# Side-chain swaps in a minibinder for a Bacteroidota four-helix bundle protein

Target sequence: MAKENIVRDKSFKFSVRVVKLYQYLQAQKKEFVLSKQLLRSGTSVGAMVREAEHAETKVDFKHKMGIAQKEINETIYWLELLKETDYLTHEQFESICLDATEIIKLYYLYHKNHQNKHQSKQWLITVNGQ

Starting binder: DKIKDRIISLLLRFLSDLFFDDGDDYSQEELIDILEEKIKEALGEDEPNLRDIVEEFIKEVYS

Modelled complex:
Amino acid sequence: MAKENIVRDKSFKFSVRVVKLYQYLQAQKKEFVLSKQLLRSGTSVGAMVREAEHAETKVDFKHKMGIAQKEINETIYWLELLKETDYLTHEQFESICLDATEIIKLYYLYHKNHQNKHQSKQWLITVNGQ
Amino acid sequence: DKIKDRIISLLLRFLSDLFFDDGDDYSQEELIDILEEKIKEALGEDEPNLRDIVEEFIKEVYS
């Protein structure tokens, strides 16, 4: 089973989930401001990881993944604010945050080679914010 | 597939821009038509699977 297909599938499903969450907030919760910010940052994660797939150099890959990490941090910020203002439950917040961090972990693991294996583990620790 | 990854990246950026600017006022068919046109222009080339890729994403969103 190609790991490439798993990463692309999860990225696709995460992007779909972000858009569905935006639509839920709009239609069911009548939230029109924070949801737009969530949409922008969350879809940018999916777009950037797809762009990083075709990075020409390791430096370019790290740069694009750094941007994706910044967009994940912003997405978590909007999700947390939506949770704290009672637009999302704690369970909804945690589930989406787990999806976002999983994409970054899998993407680093997929793209590592022998020399990047230990470096990729260090990046995953940093991405998790622990 | 490099071209599919580029299509999806463009799709996500154009969709986000449309909803950010206009909200979710589009029908599924309207979204598909608009996104296909915008992505086709951005690619600058004909991709026979373009509409199928856009339809797959949009239909999954509305499933």
């Amino acid at each position: 089973m190609a790991k490439e297909n798993i990463v692309r599938d999860k990225s696709f499903k995460f992007s779909v989930r972000v858009v569905k969450l935006y639509q839920y907030l709009q239609a069911q919760k009548k939230e029109f401001v924070l949801s737009k910010q969530l949409l922008r940052s969350g879809t940018s994660v999916g777009a950037m990881v797809r762009e990083a797939e075709h990075a020409e150099t390791k430096v370019d890959f790290k740069h694009k993944m750094g941007i994706a990490q910044k967009e994940i941090n912003e997405t978590i910020y909007w999700l947390e604010l939506l949770k704290e203002t009672d637009y999302l439950t704690h369970e909804q917040f945690e589930s989406i945050c787990l999806d976002a961090t999983e994409i970054i972990k899998l993407y680093y693991l997929y793209h590592k080679n022998h020399q990047n294996k230990h470096q990729s583990k260090q990046w995953l620790i940093t991405v998790n914010g622990q | 597939d490099k071209i599919k990854d580029r299509i999806i990246s463009l799709l996500l950026r154009f969709l986000s821009d449309l909803f950010f600017d206009d909200g979710d006022d589009y029908s599924q068919e309207e979204l598909i038509d608009i996104l296909e046109e915008k992505i086709k222009e951005a690619l600058g080339e004909d991709e026979p699977n373009l509409r199928d890729i856009v339809e797959e994403f949009i239909k999954e969103v509305y499933s």

All structures and outcomes here are computed predictions, not measurements.

## 1. D5W + F19K

The starting binder is the first incumbent, the design to beat. Its D5 forms salt bridges with target R8 and R50 and hydrogen-bonds to H54, while its F19 lies against target Y22 and L39. Imagine a variant differing only by D5W + F19K: how would its predicted affinity compare?

Prediction: Far lower, with no reliable placement on the target. One swap removes an acid beside arginines and the other puts a charge in a hydrophobic contact, so either could be responsible.

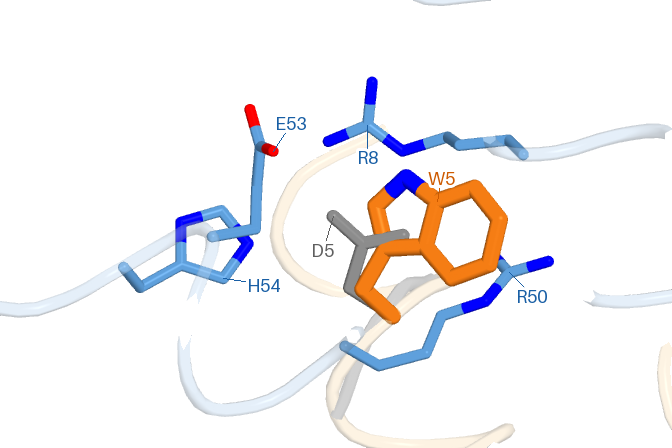
D5W, overlaid on the earlier pose near target R8, R50, E53 and H54, with the old side chain gray, the new one orange and target residues blue. Dashes in these pictures mark polar contacts in a single prediction; some don't hold up in repeat predictions, and the text doesn't count them.

## 2. F20I

Binder F20, in helix 1, rests against target K36 and hydrogen-bonds to it through the backbone. Would you call F20I a gain or a loss for predicted binding?

Prediction: A gain, and this variant becomes the incumbent. I20 touches target K36 and R40, although the backbone bond disappears, as does one from binder S16 to target T43. A compact, branched side chain may fit the carbon stems of these basic residues better than a ring.

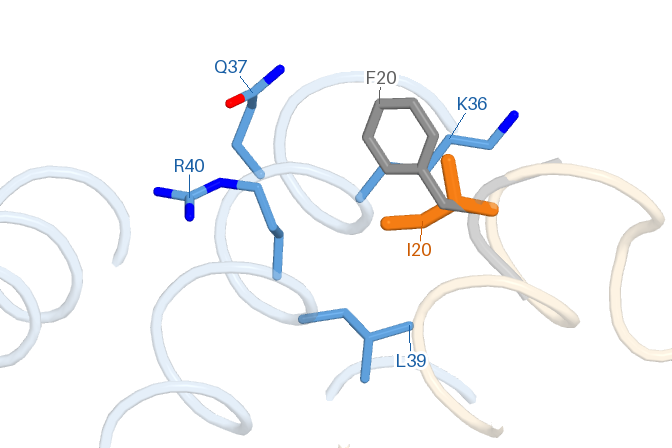
F20I beside target K36, Q37, L39 and R40.

## 3. S16F + Y62T

Binder S16 sits against target T43, and binder Y62, in helix 3, hydrogen-bonds to target Q23. Up, down or flat: where does modelled binding go after S16F + Y62T?

Prediction: Sharply down, and the binding pose becomes uncertain. Phenylalanine may crowd T43, and threonine may be too short to reach Q23. The two effects cannot be separated here.

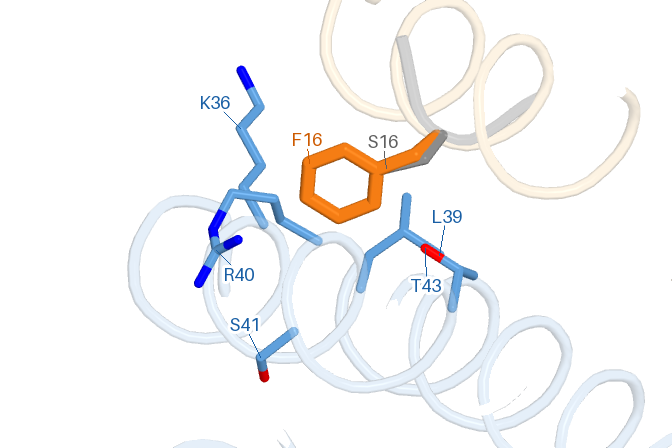
S16F, overlaid on the earlier pose near target K36, L39, R40, S41 and T43.

## 4. R13K

Binder R13 lies over target A47 and forms a salt bridge with E51. Does R13K reduce predicted binding?

Prediction: No, it roughly holds, and the incumbent stays. Lysine keeps both contacts, though binder F19 loses its backbone hydrogen bond to target Y22. Either long, positive side chain seems to serve here.

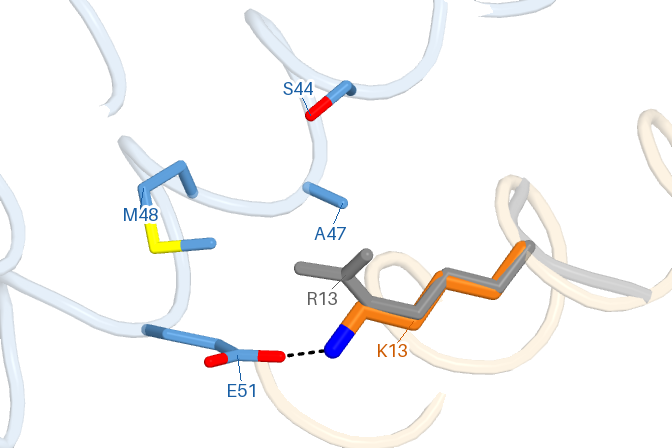
R13K beside target S44, A47, M48 and E51.

## 5. K2N

Binder K2, at the start of helix 1, leans on target H54. Does K2N improve the modelled fit and binding?

Prediction: No, binding is about the same, so K2 stays. Asparagine keeps the contact and adds a hydrogen bond to H54. At this edge of the interface, such a bond probably gains little over bonding to water.

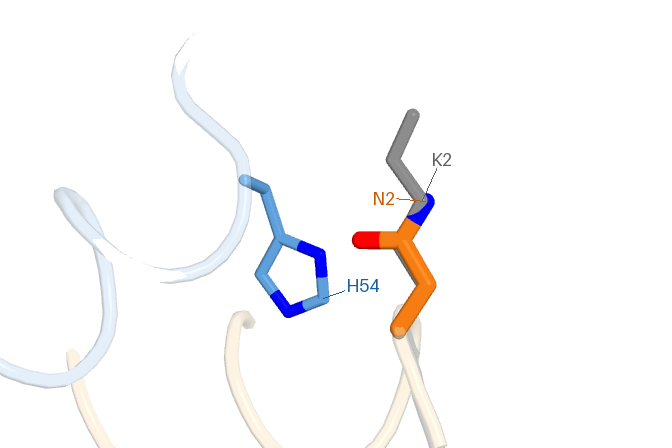
K2N beside target H54.

## 6. F19L + I20F

Binder F19 contacts target Y22 and L39, and binder I20 contacts target K36 and R40. What does F19L + I20F do to predicted affinity?

Prediction: It lowers it greatly. L19 keeps the same partners, while F20 regains its backbone bond to K36 and loses R40. Binder S16 bonds to target T43 again, and binder V61 loses a backbone bond to target K20. Undoing the favorable F20I probably costs something, and leucine may cover less surface than a ring, but the contacts hardly explain so large a drop.

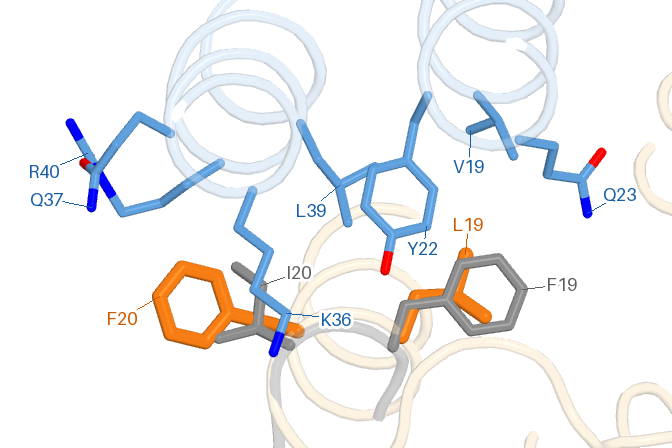
F19L + I20F among target V19, Y22, Q23, K36, Q37, L39 and R40.

## 7. S9A + D24L

Binder S9 hydrogen-bonds to target E51 and the backbone of A47. Binder D24, in the loop after helix 1, only grazes target Q23. Picture the incumbent with S9A + D24L: how does its computed affinity compare?

Prediction: Higher, and both swaps join F20I in the new incumbent. A9 stays against A47 and E51 without the hydrogen bonds, and L24 spreads across target Y22, Q23 and Q26. Binder I8 and L12 now reach target F12, while binder F19 and I20 give up some contacts. Leucine plausibly covers a patch that aspartate leaves open, and alanine favors a helix, but neither swap is tested alone.

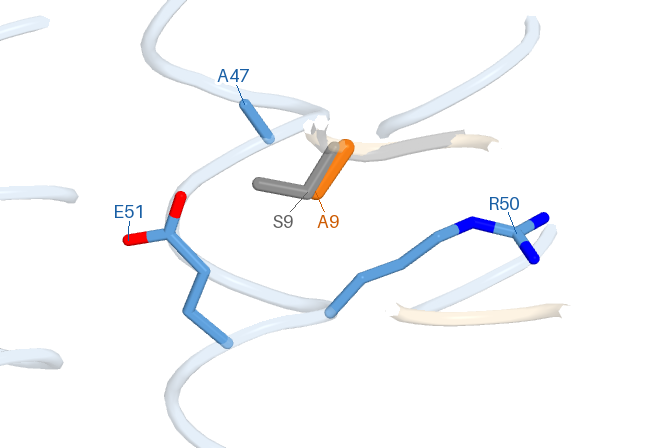
S9A beside target A47, R50 and E51.

## 8. D5F

Binder D5 still pairs with target R8 and R50 and bonds to H54, with the like-charged target E53 now close by. Is D5F, in your view, a predicted gain or loss?

Prediction: Seemingly a large loss, with no dependable pose. Phenylalanine avoids repulsion from E53 but can form neither the salt bridges nor the hydrogen bond, which apparently matter more.

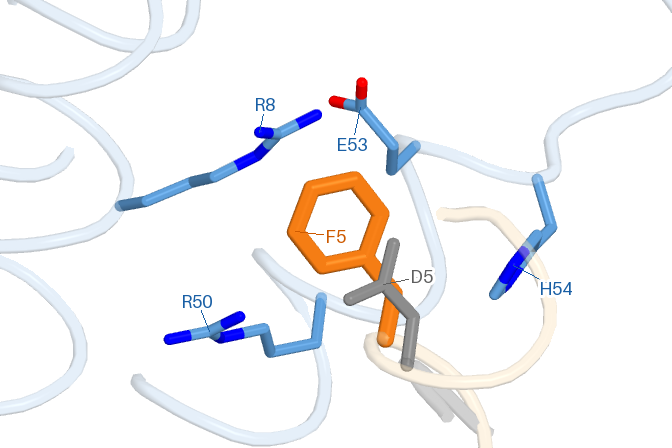
D5F with target R8, R50, E53 and H54.

## 9. V61E

Binder V61, in helix 3, makes only glancing contact with target V16, V19, K20 and Q23. Is predicted binding up, down or flat after V61E?

Prediction: Far down, and the complex can no longer be modelled with confidence. Although K20 offers a positive charge, glutamate would also face two valines, where shedding its water is probably costly. A lightly touching residue can still be sensitive to a swap.

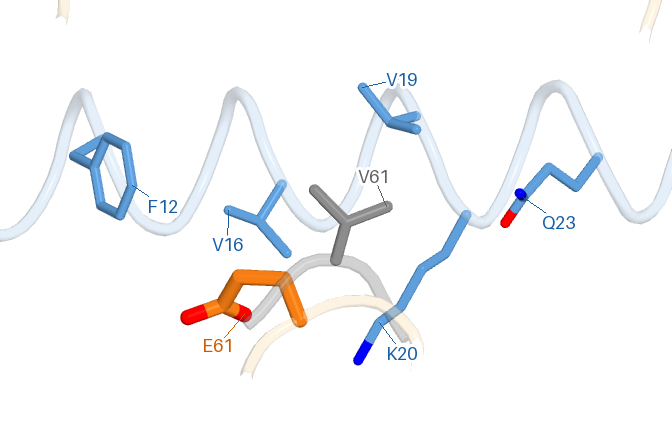
V61E with target F12, V16, V19, K20 and Q23.

## 10. K2L + L24Y

Binder K2 touches target H54, and binder L24 covers target Y22, Q23 and Q26. Does K2L + L24Y weaken modelled binding?

Prediction: Yes, it weakens it, and the incumbent stays. L2 still meets H54, but Y24 keeps only Q23, and nearby helix 1 contacts shift. The rigid ring may fit this patch less well than leucine, though a cost from K2L cannot be excluded.

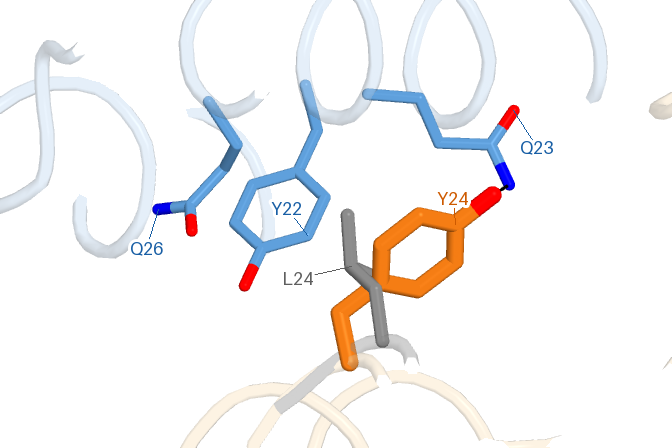
L24Y beside target Y22, Q23 and Q26.

## 11. S16N + S63Y

Binder S16 now nestles against target L39 and T43, hydrogen-bonding to T43. The binder's last residue, S63, hydrogen-bonds to target K20 through backbone and side chain. Does S16N + S63Y improve the predicted fit?

Prediction: No, binding worsens greatly and the placement is uncertain. Both replacements can hydrogen-bond, but both are larger than serine and may not reproduce its short-range geometry. Either could account for the loss.

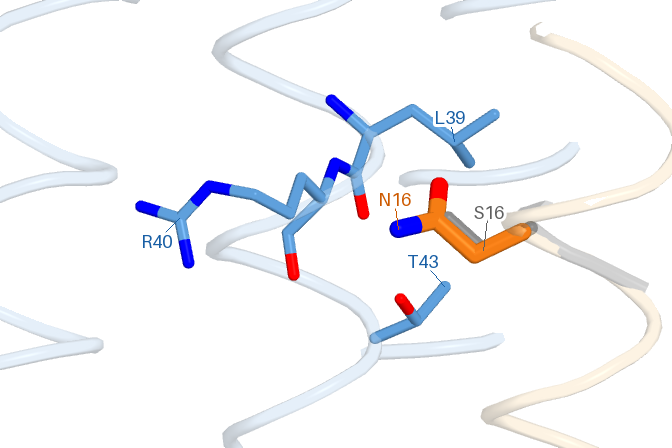
S16N, overlaid on the earlier pose near target L39, R40 and T43.

## 12. D5G

Binder D5 links target R8, R50 and H54. Can you say what D5G does to computed affinity?

Prediction: It lowers it. G5 merely brushes R50 and H54, binder A9 leaves target E51, and binder S16 loses its bond to target T43. The salt bridges go with the side chain, and glycine may also loosen the helix. The drop is milder than with phenylalanine, perhaps because glycine adds no bulk.

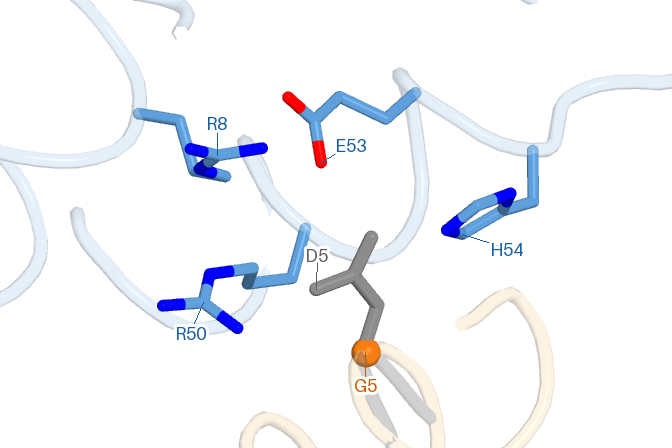
D5G beside target R8, R50, E53 and H54.

## 13. L12R

Binder L12, midway along helix 1, sits among target F12, S15, G46 and A47. Suppose L12R is the only change: how would expected affinity compare with the incumbent's?

Prediction: Much lower, with no trustworthy pose. Small glycine and alanine residues leave a shallow, largely nonpolar seat for leucine. Arginine would probably bury a long, charged side chain there, close to the equally positive target R50.

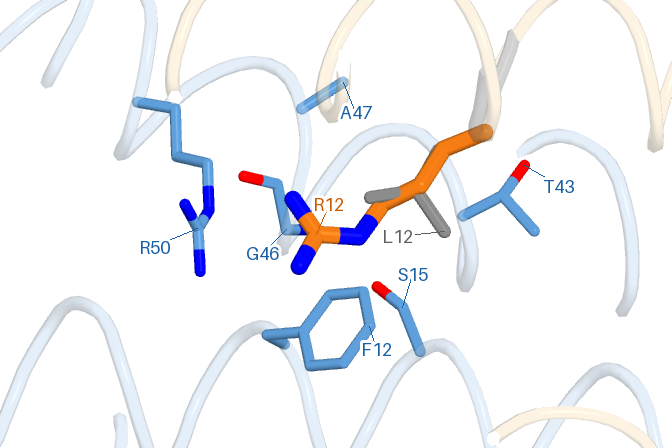
L12R, overlaid on the earlier pose near target F12, S15, T43, G46, A47 and R50.

## 14. Y62S

Binder Y62 hydrogen-bonds to target Q23. Would you judge Y62S a gain or a loss for modelled binding?

Prediction: Seemingly a loss. S62 has no lasting contact with the target, and binder S63 drops a hydrogen bond to target K20. Serine keeps a hydroxyl but apparently lacks the reach to bring it to Q23.

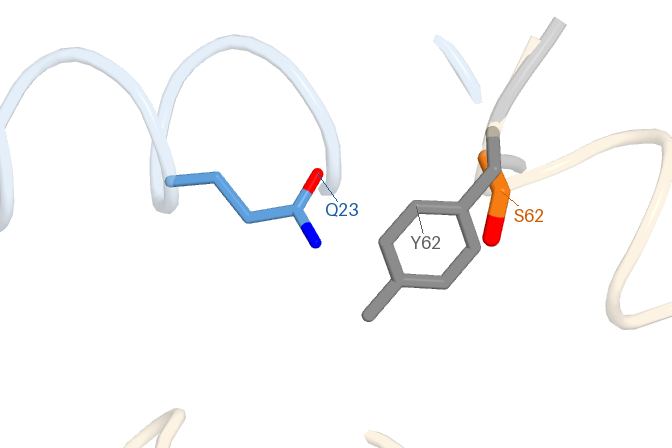
Y62S near target Q23.

## 15. D5E

Binder D5 bridges target R8 and R50 and bonds to H54, close to E53. Up, down or flat: what is expected of binding after D5E?

Prediction: Steeply down. E5 keeps the R8 salt bridge but loses R50 and the hydrogen bond to H54, and it presses against the negative E53. Binder I8 and L12 also slip off target F12, with a few contacts gained elsewhere. The site seems to need aspartate's length as well as its charge.

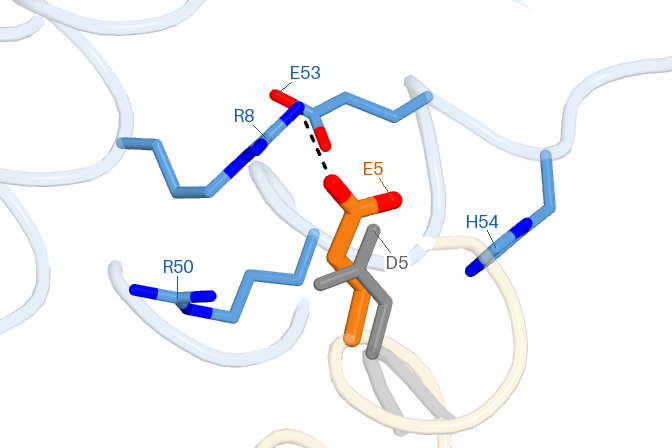
D5E beside target R8, R50, E53 and H54.

## 16. A9S + Y62F

Binder A9 rests against target A47 and E51, and the hydroxyl of binder Y62 bonds to target Q23. Does A9S + Y62F reduce computed binding?

Prediction: Yes, it reduces it. S9 recovers its hydrogen bonds to A47 and E51, while F62 only skims Q23. Binder I8 and L12 lose target F12, though binder L12 and F57 pick up other contacts. Losing the Q23 bond would fit the Y62S result, but serine at position 9 may contribute too.

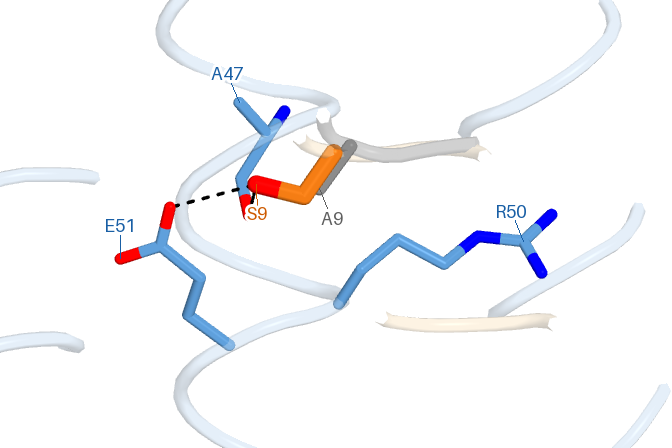
A9S beside target A47, R50 and E51.

## 17. S16D

Binder S16 lies against target L39 and donates or accepts a hydrogen bond at T43. Does S16D improve complementarity in the model?

Prediction: No, binding is far worse and no convincing pose emerges. Target R40 is nearby, but aspartate probably forces extra size and a charge into a tight spot beside L39. This single swap shows that position 16 is sensitive in its own right.

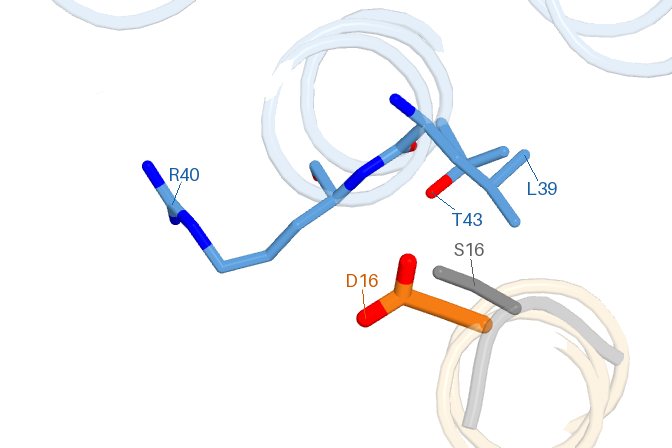
S16D, overlaid on the earlier pose near target L39, R40 and T43.

## 18. I20A + V61G

Binder I20 contacts target K36 and L39, and binder V61 lightly meets target V16, V19, K20 and Q23. What happens to predicted affinity with I20A + V61G?

Prediction: It falls a long way, leaving the pose in doubt. Both swaps remove hydrophobic surface, and glycine may also fray helix 3. Their separate shares are unknown.

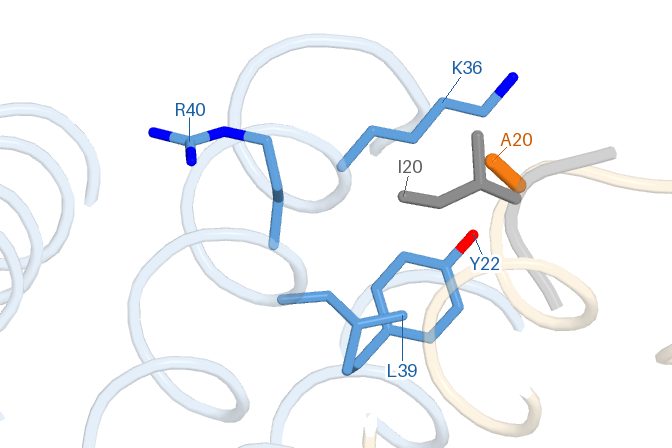
I20A, overlaid on the earlier pose near target Y22, K36, L39 and R40.

## 19. S16H + F19V

Binder S16 contacts target L39 and T43, and binder F19 lies across target V19, Y22 and Q23. Imagine the incumbent with S16H + F19V: how would its modelled affinity compare?

Prediction: Far lower, again without a reliable placement. Histidine may crowd the serine's site while valine leaves the ring's space unfilled. Either or both could explain the result.

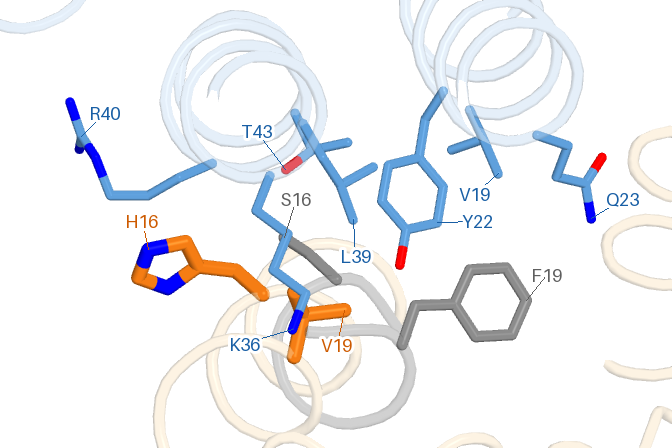
S16H + F19V with target V19, Y22, Q23, K36, L39, R40 and T43.

## The best design

Variant 7 is the overall best, carrying S9A + F20I + D24L. Its interface is confidently modelled, and it is predicted to bind far better than the starting binder.

Final binder: DKIKDRIIALLLRFLSDLFIDDGLDYSQEELIDILEEKIKEALGEDEPNLRDIVEEFIKEVYS

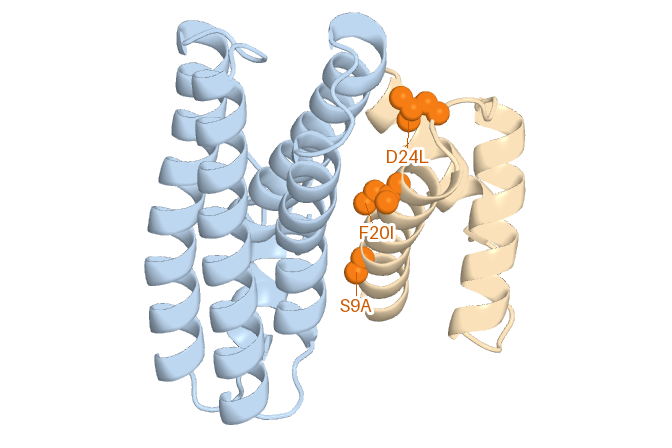
The final complex, with the target pale blue, the binder pale orange and the side chains that differ from the start as orange spheres.

## What this target wants

Along binder helix 1, the predictions favor aspartate at position 5, facing target R8, R50 and H54. An aromatic ring, glycine and even glutamate all fare worse there. They favor leucine over arginine at 12, against target F12, G46 and A47, and a small serine at 16, beside target L39 and T43. Every variant enlarging position 16 fares far worse, though only aspartate is tried alone.

Farther along, the favored side chains are hydrophobic and specific in shape. Isoleucine beats phenylalanine at binder position 20, near target K36. Phenylalanine at 19 and leucine at 24, both against target Y22 and Q23, are supported only by paired swaps, as is alanine at 9. In helix 3, the predictions favor valine at 61 and a tyrosine at 62 that can reach target Q23.

Binder position 13 accepts arginine or lysine opposite target E51, and position 2 accepts lysine or asparagine. Overall, the predictions argue against putting charge at binder positions 12, 16 or 61, trimming the hydrophobic contacts, or assuming that an extra hydrogen bond means tighter binding.